Interviewer: One aspartate, in a loop near the target's C-terminus, has a serine, a histidine and an arginine from the binder gathered around it. The target is a homolog of the phage PhiH1 repressor, from Halobacterium salinarum: MFPIDYHILEFYEDHDIQASPKIVAANIDYDRQYTGRRLKALAEAGLFKREGDGIYSLSDLGRGFLSGEVDPNELEE

The binder is an antibody Fv, with heavy (HC) and light (LC) chains each numbered sequentially: VH: EVQLVESGGGLVQPGGSLRLSCAASGYISSYSSIHWVRQAPGKGLEWVARVKLDDGETSYNQKFKGRFTLSVDNSKNTAYLQMNSLRAEDTAVYYCARGDMRWWGQGTLVTVSS VL: DIQMTQSPSSLSASVGDRVTITCRSSQSIIIANLFDALHWYQQKPGKAPKLLIYTADRLQSGVPSRFSGSGSGTDFTLTISSLQPEDFATYFCSQAKSFPLTFGQGTKVEIK

Predicted starting complex, target first:
Amino acid sequence: MFPIDYHILEFYEDHDIQASPKIVAANIDYDRQYTGRRLKALAEAGLFKREGDGIYSLSDLGRGFLSGEVDPNELEE
Amino acid sequence: EVQLVESGGGLVQPGGSLRLSCAASGYISSYSSIHWVRQAPGKGLEWVARVKLDDGETSYNQKFKGRFTLSVDNSKNTAYLQMNSLRAEDTAVYYCARGDMRWWGQGTLVTVSS
Amino acid sequence: DIQMTQSPSSLSASVGDRVTITCRSSQSIIIANLFDALHWYQQKPGKAPKLLIYTADRLQSGVPSRFSGSGSGTDFTLTISSLQPEDFATYFCSQAKSFPLTFGQGTKVEIK
Repeated sequence: MFPIDYHILEFYEDHDIQASPKIVAANIDYDRQYTGRRLKALAEAGLFKREGDGIYSLSDLGRGFLSGEVDPNELEE
Repeated sequence: EVQLVESGGGLVQPGGSLRLSCAASGYISSYSSIHWVRQAPGKGLEWVARVKLDDGETSYNQKFKGRFTLSVDNSKNTAYLQMNSLRAEDTAVYYCARGDMRWWGQGTLVTVSS
Repeated sequence: DIQMTQSPSSLSASVGDRVTITCRSSQSIIIANLFDALHWYQQKPGKAPKLLIYTADRLQSGVPSRFSGSGSGTDFTLTISSLQPEDFATYFCSQAKSFPLTFGQGTKVEIK
């Protein structure tokens, strides 16, 4: 995980929101393209859901990861 | 904040049985787990097993194969460790831990002695 | 099974010293190409282990900033930048990548 990944995760948790990489990047002060690449990687790991039209939301697994309730190896499966 | 309370430890004869309880508080997600970890006097930590709270899926350390069984009562957010055919080498403090082992209970002592 | 090997097994240090403890896994413990499933715990006599560092380098809430973690793959380090009287304890690393979950043998930090 890179530092930006925690900023992305915390932004969604704090705001309980569906958002595009453009909106997220503006709010966490990171590059839009980089934020988009990281959101894609985090979604592929199951931490985010894709809502369509480039919109993401935090998954139940993502919330569990942030709270520490998830066994880390759940992300491998 | 998350709290875990173990109970059920005590003195038991070799060959005996004991059931430990781990009562958990706080939010329960689809992926929440309870782990049991033991520590013999003066020794390191040894993972025993884990159970997922929602569906009861278990994973065991093969060292304890057939002797220890986990179960869950979701209505009470409680996990149980049933220990059978106990031996002197099972003497340890038994801890429960929640999630990725971020929160630990205080432990309960199990002593297996004649 | 993934073996976790700590070094040293014990050390003596004075208040104010910088302390470094290492942990090596027998194989890579990275999860989903995202993070290392490596945790550090502190344990005092008669007490449960207390989480200090999760995912190799993330400081747990309420843990003093003099504690830090580093490393990746198989080689990991816990550092205490300036040892305090309350830091004399035993420290364990663990891996959470695969079952059975495993712990290092521990490092006892004692007063010199």

Designer: That is the target's Asp71. Every structure and outcome here is computed by a prediction model, not measured. Residues marked HC or LC are the binder's, and the rest are the target's.

Interviewer: HC Asp100 lies against Gly68 and Pro72, hydrogen bonding backbone to backbone with Gly68, and LC Arg58 rests on Tyr6. Which way does predicted affinity move with HC D100M and LC R58M?

Designer: Downward. The model cannot place this design reliably, so contacts offer no explanation, and the start remains the running best.

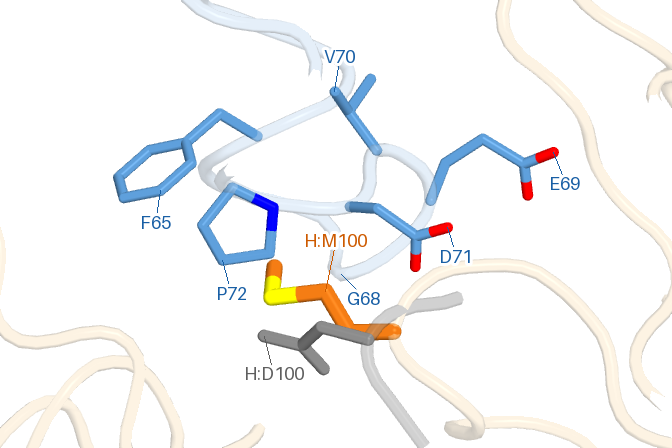
HC D100M near target Gly68 and Pro72, with the old side chain gray, the new one orange and target residues blue. Throughout, dashed lines are the polar contacts of just the one model drawn; the text follows the consensus of the predictions, so the two can differ.

Interviewer: HC Arg102 touches Gly68. LC Leu34 meets Met1, Leu42 and Ala45, with a backbone hydrogen bond to Met1. Is HC R102K with LC L34A an upgrade?

Designer: No, a large predicted downgrade, with an uncertain pose. Alanine may be too short to fill that hydrophobic patch, though the lysine could contribute.

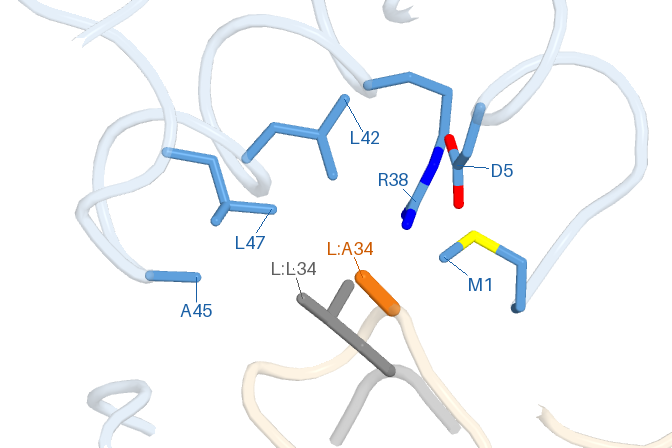
LC L34A near target Met1, Leu42 and Ala45.

Interviewer: HC Ser33 hydrogen bonds to Asp71, and LC Ile31 leans on Pro72, Leu75 and Glu76. Would I regret ordering HC S33T with LC I31M?

Designer: Probably; predicted binding gets far worse. Both swaps look mild, and without a trustworthy pose the cause stays unclear.

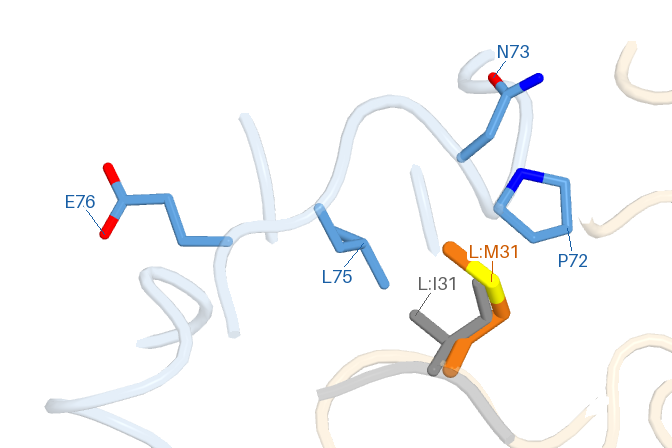
LC I31M near target Pro72, Leu75 and Glu76.

Interviewer: HC His35 hydrogen bonds to Asp71, while LC Leu101 has no lasting contact. Where do HC H35K and LC L101Y take predicted affinity?

Designer: Upward, and this becomes the running best. HC Lys35 forms a salt bridge with Asp71, and LC Tyr101 both touches and hydrogen bonds to Asp71 and Asn73. HC Ser33 lets go of Asp71, and LC Phe99 of Asn73. A positive charge and a long-reaching hydroxyl plausibly suit this acidic loop, though the swaps share the credit.

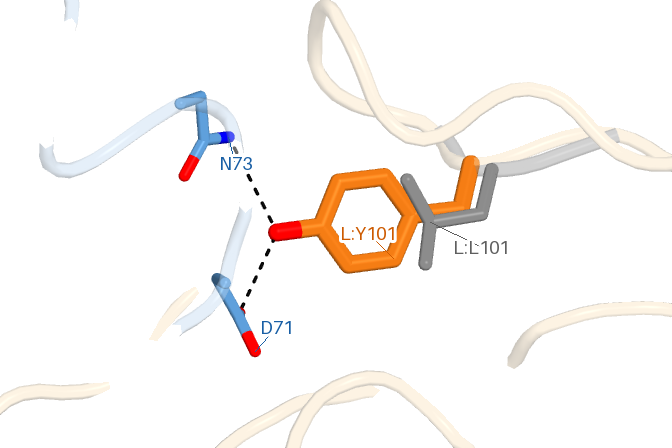
LC L101Y with target Asp71 and Asn73.

Interviewer: HC Gly99 only grazes Gly68, Glu69 and Asp71, and LC Tyr101 holds Asp71 and Asn73. Is HC G99S with LC Y101W an upgrade?

Designer: No, a steep downgrade in the prediction, with no dependable pose. Tryptophan is bulkier and lacks the hydroxyl, and serine may crowd a space that glycine fits.

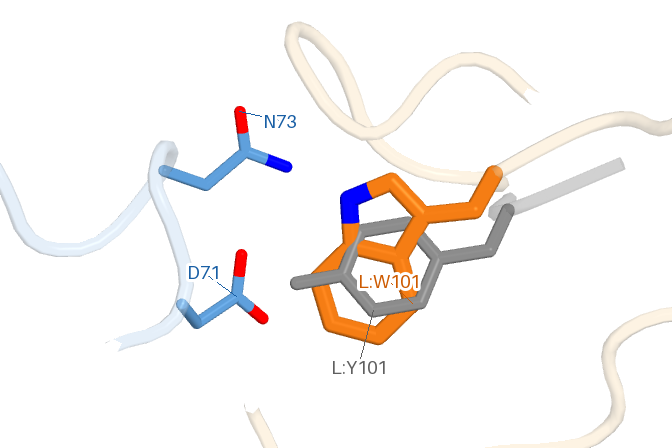
LC Y101W with target Asp71 and Asn73.

Interviewer: In the running best, HC Tyr31 covers Asp60, Leu61 and Val70, and LC Ser98 brushes Asn73. Would I regret HC Y31W with LC S98L?

Designer: Probably; modelled binding gets worse. HC Trp31 keeps Leu61 and Val70 but loses Asp60, and LC Leu98 finds no steady partner. LC Lys97 also loses its salt bridge to Glu76, although HC Arg102 gains a hydrogen bond to the Ser67 backbone. The added bulk seems to buy nothing.

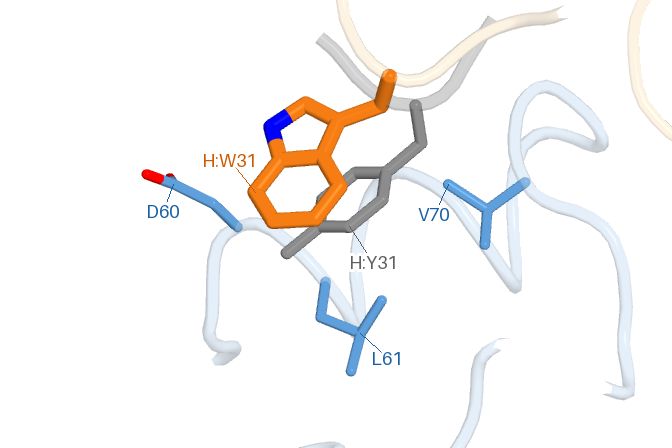
HC Y31W near target Asp60, Leu61 and Val70.

Interviewer: LC Phe35 sits among Met1, Phe65, Pro72 and Leu75, and LC Tyr101 binds Asp71 and Asn73. Which way does predicted affinity go with LC F35K and LC Y101A?

Designer: Sharply downward, and the placement is unreliable. Lysine would put a charge among nonpolar groups, while alanine removes the tyrosine's ring and hydroxyl. Either could be costly.

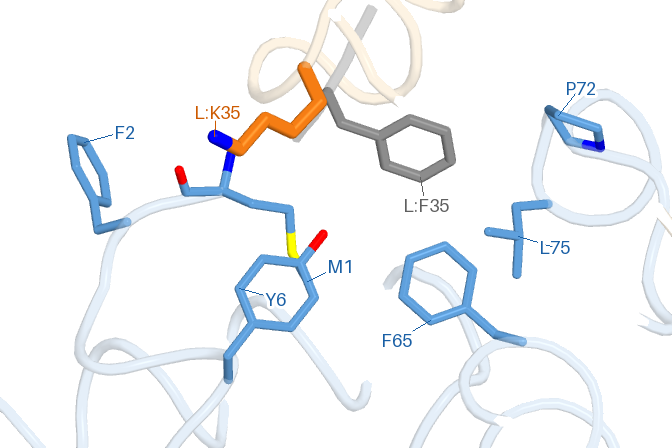
LC F35K, laid onto the earlier design's pose, near target Met1, Phe65, Pro72 and Leu75.

Interviewer: HC Arg102 touches Gly68, and LC Arg58 now pairs its Tyr6 contact with a salt bridge to Glu10. Is HC R102S with LC R58Y an upgrade?

Designer: No, a large predicted downgrade. Yet HC Ser102 hydrogen bonds to the Gly68 backbone, and LC Tyr58 touches Tyr6, Glu10 and Leu66, hydrogen bonding to Glu10. The salt bridge is gone, and LC Tyr101 no longer presses against Asp71. Perhaps new hydrogen bonds cannot repay the loss of both arginines against an acidic surface.

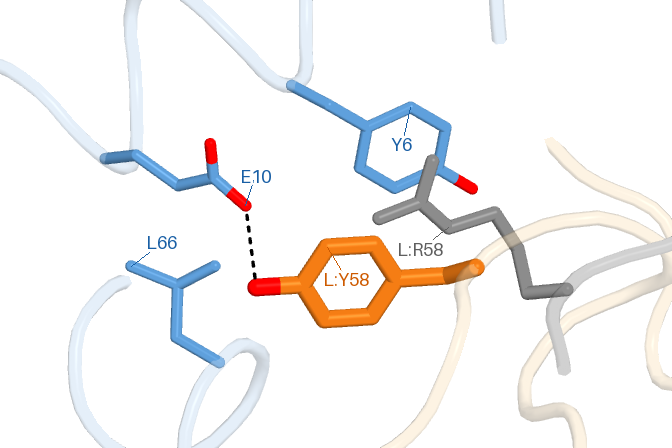
LC R58Y near target Tyr6, Glu10 and Leu66.

Interviewer: HC Gly99 skims Gly68, Glu69 and Asp71, and LC Tyr101 meets Asp71 and Asn73. Would I regret HC G99R with LC Y101A?

Designer: Probably; computed binding is far worse, and no clear pose emerges. Arginine may lack room despite the nearby acids, but losing the tyrosine could be enough by itself.

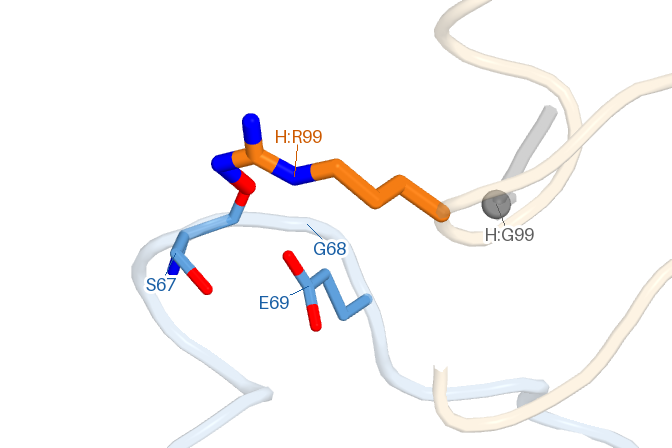
HC G99R near target Ser67, Gly68 and Glu69.

Interviewer: LC Phe35 contacts Met1, Phe65, Pro72 and Leu75, while LC Tyr54, in the framework, makes no steady contact. Where do LC F35V and LC Y54W send predicted affinity?

Designer: Upward, giving a new running best. LC Val35 gives up Pro72 but keeps the others, and LC Trp54 reaches Phe65 and Leu66. LC Thr55 gains a hydrogen bond to Tyr6, and HC Arg102 one to the Ser67 backbone, while LC Ile31 and LC Lys97 release Glu76. The smaller valine may let the larger ring settle on the hydrophobic helix face, though neither swap is tested alone.

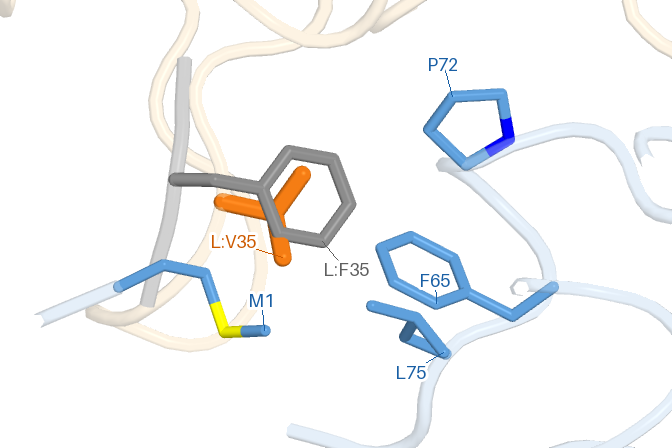
LC F35V near target Met1, Phe65, Pro72 and Leu75.

Interviewer: HC Arg50 currently forms a salt bridge with Glu74, and LC Ala96 touches Pro72. Is HC R50K with LC A96L an upgrade?

Designer: Yes, a predicted upgrade, and the running best takes both. HC Lys50 bridges to Asp71 as well as Glu74, and LC Leu96 stays on Pro72. Lysine's compact tip may fit between the acids, and leucine may cover the proline more fully.

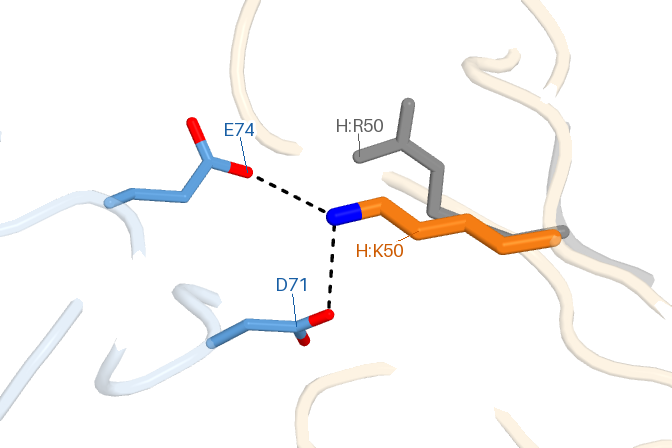
HC R50K with target Asp71 and Glu74.

Interviewer: HC Lys50 spans Asp71 and Glu74, and LC Tyr101 engages Asp71 and Asn73. Would I regret HC K50R with LC Y101H?

Designer: Probably; expected binding falls a long way, and the pose is doubtful. Earlier designs tolerate arginine there, so I suspect the histidine, which may be too short to make the tyrosine's hydrogen bonds.

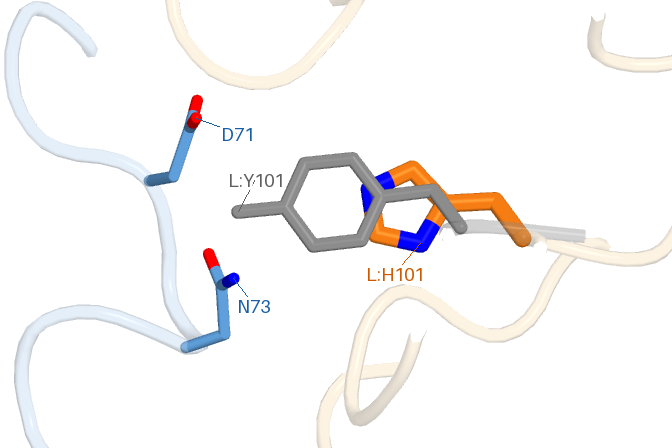
LC Y101H with target Asp71 and Asn73.

Interviewer: LC Lys97 has a backbone hydrogen bond with Asn73, which LC Tyr101 also holds, along with Asp71. Which way does predicted affinity move with LC K97T and LC Y101H?

Designer: Far downward, again without a settled pose. Histidine recurs with a different partner, which strengthens the suspicion without clearing the threonine.

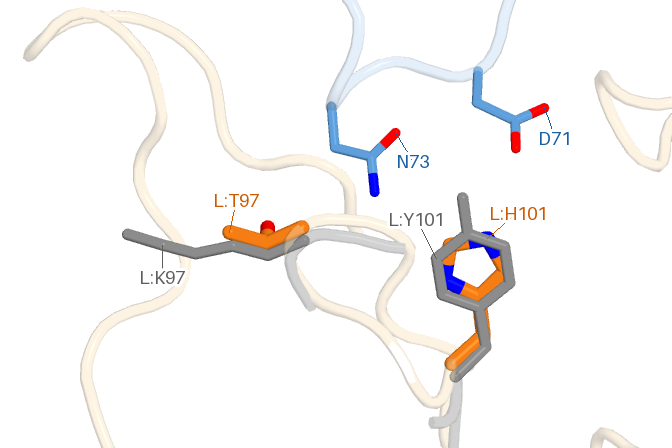
LC Y101H and LC K97T, laid onto the earlier design's pose, with target Asp71 and Asn73.

Interviewer: HC Tyr31 lies over Asp60, Leu61 and Val70, and LC Ala32 is in faint contact with Ala45, Glu76 and Glu77. Is HC Y31F with LC A32V an upgrade?

Designer: No, a predicted downgrade. HC Phe31 keeps the same neighbors, LC Val32 settles against Ala45 and Leu75, and LC Ile31 picks up Leu75. These contacts don't explain the decline.

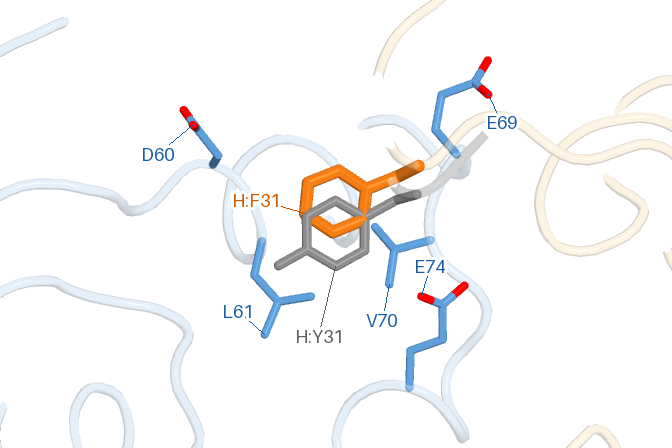
HC Y31F near target Asp60, Leu61 and Val70.

Interviewer: HC Asp100 touches Gly68 and shares a backbone hydrogen bond with it, while LC Ala32 grazes Ala45, Glu76 and Glu77. Would I regret HC D100P with LC A32V?

Designer: Probably; modelled binding gets much worse. HC Pro100 spreads along Gly68 through Asp71, and LC Val32 meets Ala45 and Glu76, but the hydrogen bond to Gly68 disappears. Proline has no backbone NH and stiffens the loop, which may matter, although the valine could also hurt.

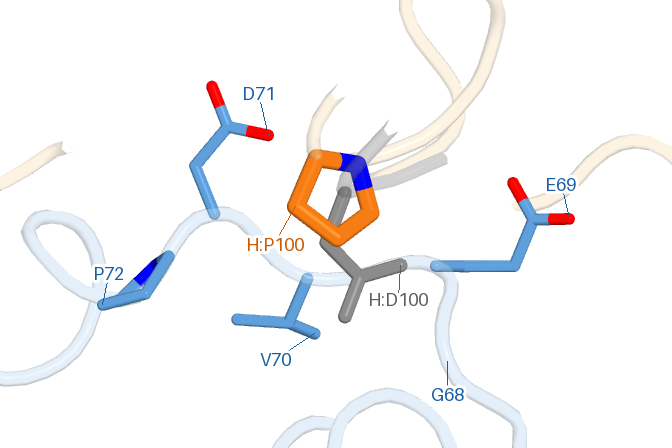
HC D100P along target Gly68 through Pro72.

Interviewer: HC Arg102 touches Gly68 and hydrogen bonds to the Ser67 backbone. LC Leu34 rests on Met1 and Leu42, backbone-bonded to Met1. Where do HC R102G and LC L34Y take predicted affinity?

Designer: Steeply downward, with no reliable placement. Glycine removes the arginine's reach and charge, and tyrosine may overfill the leucine's patch. The two effects cannot be separated.

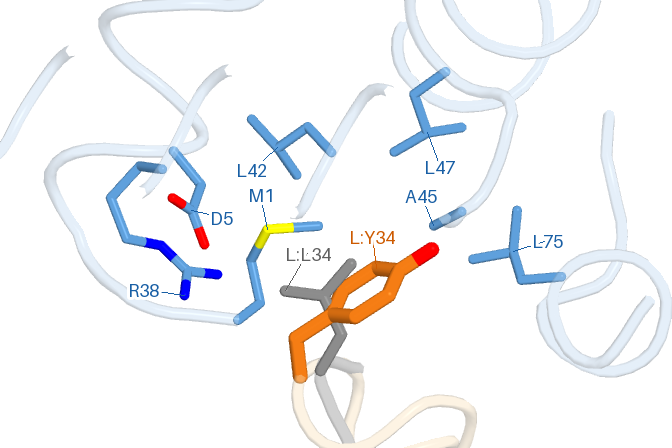
LC L34Y near target Met1, Leu42 and Ala45.

Interviewer: HC Lys35 forms a salt bridge with Asp71, and HC Asp100 has its backbone bond and contact with Gly68. Is HC K35R with HC D100T an upgrade?

Designer: No, a large predicted downgrade. HC Arg35 keeps the salt bridge, and HC Thr100 keeps the backbone bond, further hydrogen bonds to Gly68 and touches Asp71. However, HC Lys52 loses its salt bridge to Glu74, and HC Arg102 and HC Trp103 lift off Gly68. The swaps may displace their neighbors, so keeping that backbone bond is apparently not enough.

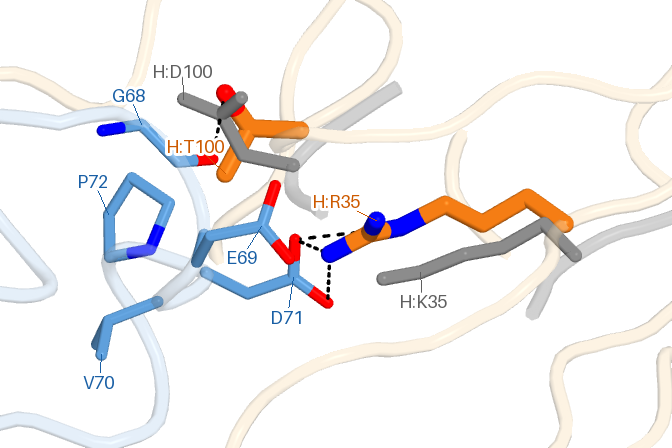
HC D100T and HC K35R along target Gly68 through Pro72.

Interviewer: Which design is best overall?

Designer: The one carrying HC H35K and R50K with LC F35V, Y54W, A96L and L101Y. It is predicted to bind far better than the start, with a confidently modelled interface: VH: EVQLVESGGGLVQPGGSLRLSCAASGYISSYSSIKWVRQAPGKGLEWVAKVKLDDGETSYNQKFKGRFTLSVDNSKNTAYLQMNSLRAEDTAVYYCARGDMRWWGQGTLVTVSS VL: DIQMTQSPSSLSASVGDRVTITCRSSQSIIIANLVDALHWYQQKPGKAPKLLIWTADRLQSGVPSRFSGSGSGTDFTLTISSLQPEDFATYFCSQLKSFPYTFGQGTKVEIK

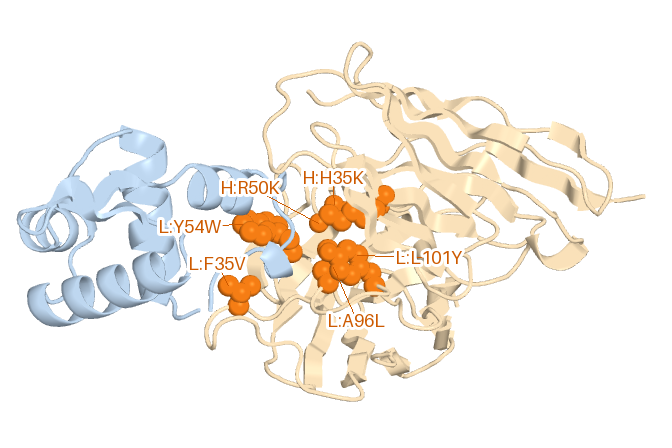
The whole final complex, with the target pale blue, the binder pale orange and side chains that differ from the start as orange spheres.

Interviewer: What does this target want from a binder?

Designer: The predictions favor positive charge around its acids: HC Lys35 and Lys50 at Asp71, HC Lys50 and Lys52 at Glu74, HC Arg98 at Glu69 and LC Arg58 at Glu10. They favor tyrosine at LC 101, hydrogen bonding to Asp71 and Asn73, and keeping HC Asp100 and Arg102 against Gly68.

The nonpolar surfaces appear to want fitted hydrophobic partners: LC Leu34 and Val35 around Met1, LC Trp54 on Phe65 and Leu66, LC Leu96 on Pro72, and the ring of HC Tyr31 over Leu61 and Val70.

The predictions discourage replacing LC Tyr101 or those HC residues at Gly68, enlarging HC Gly99, resizing LC Leu34 or putting a charge at LC 35. Every swap comes paired, so these preferences are inferences, and extra contacts alone do not ensure better predicted binding.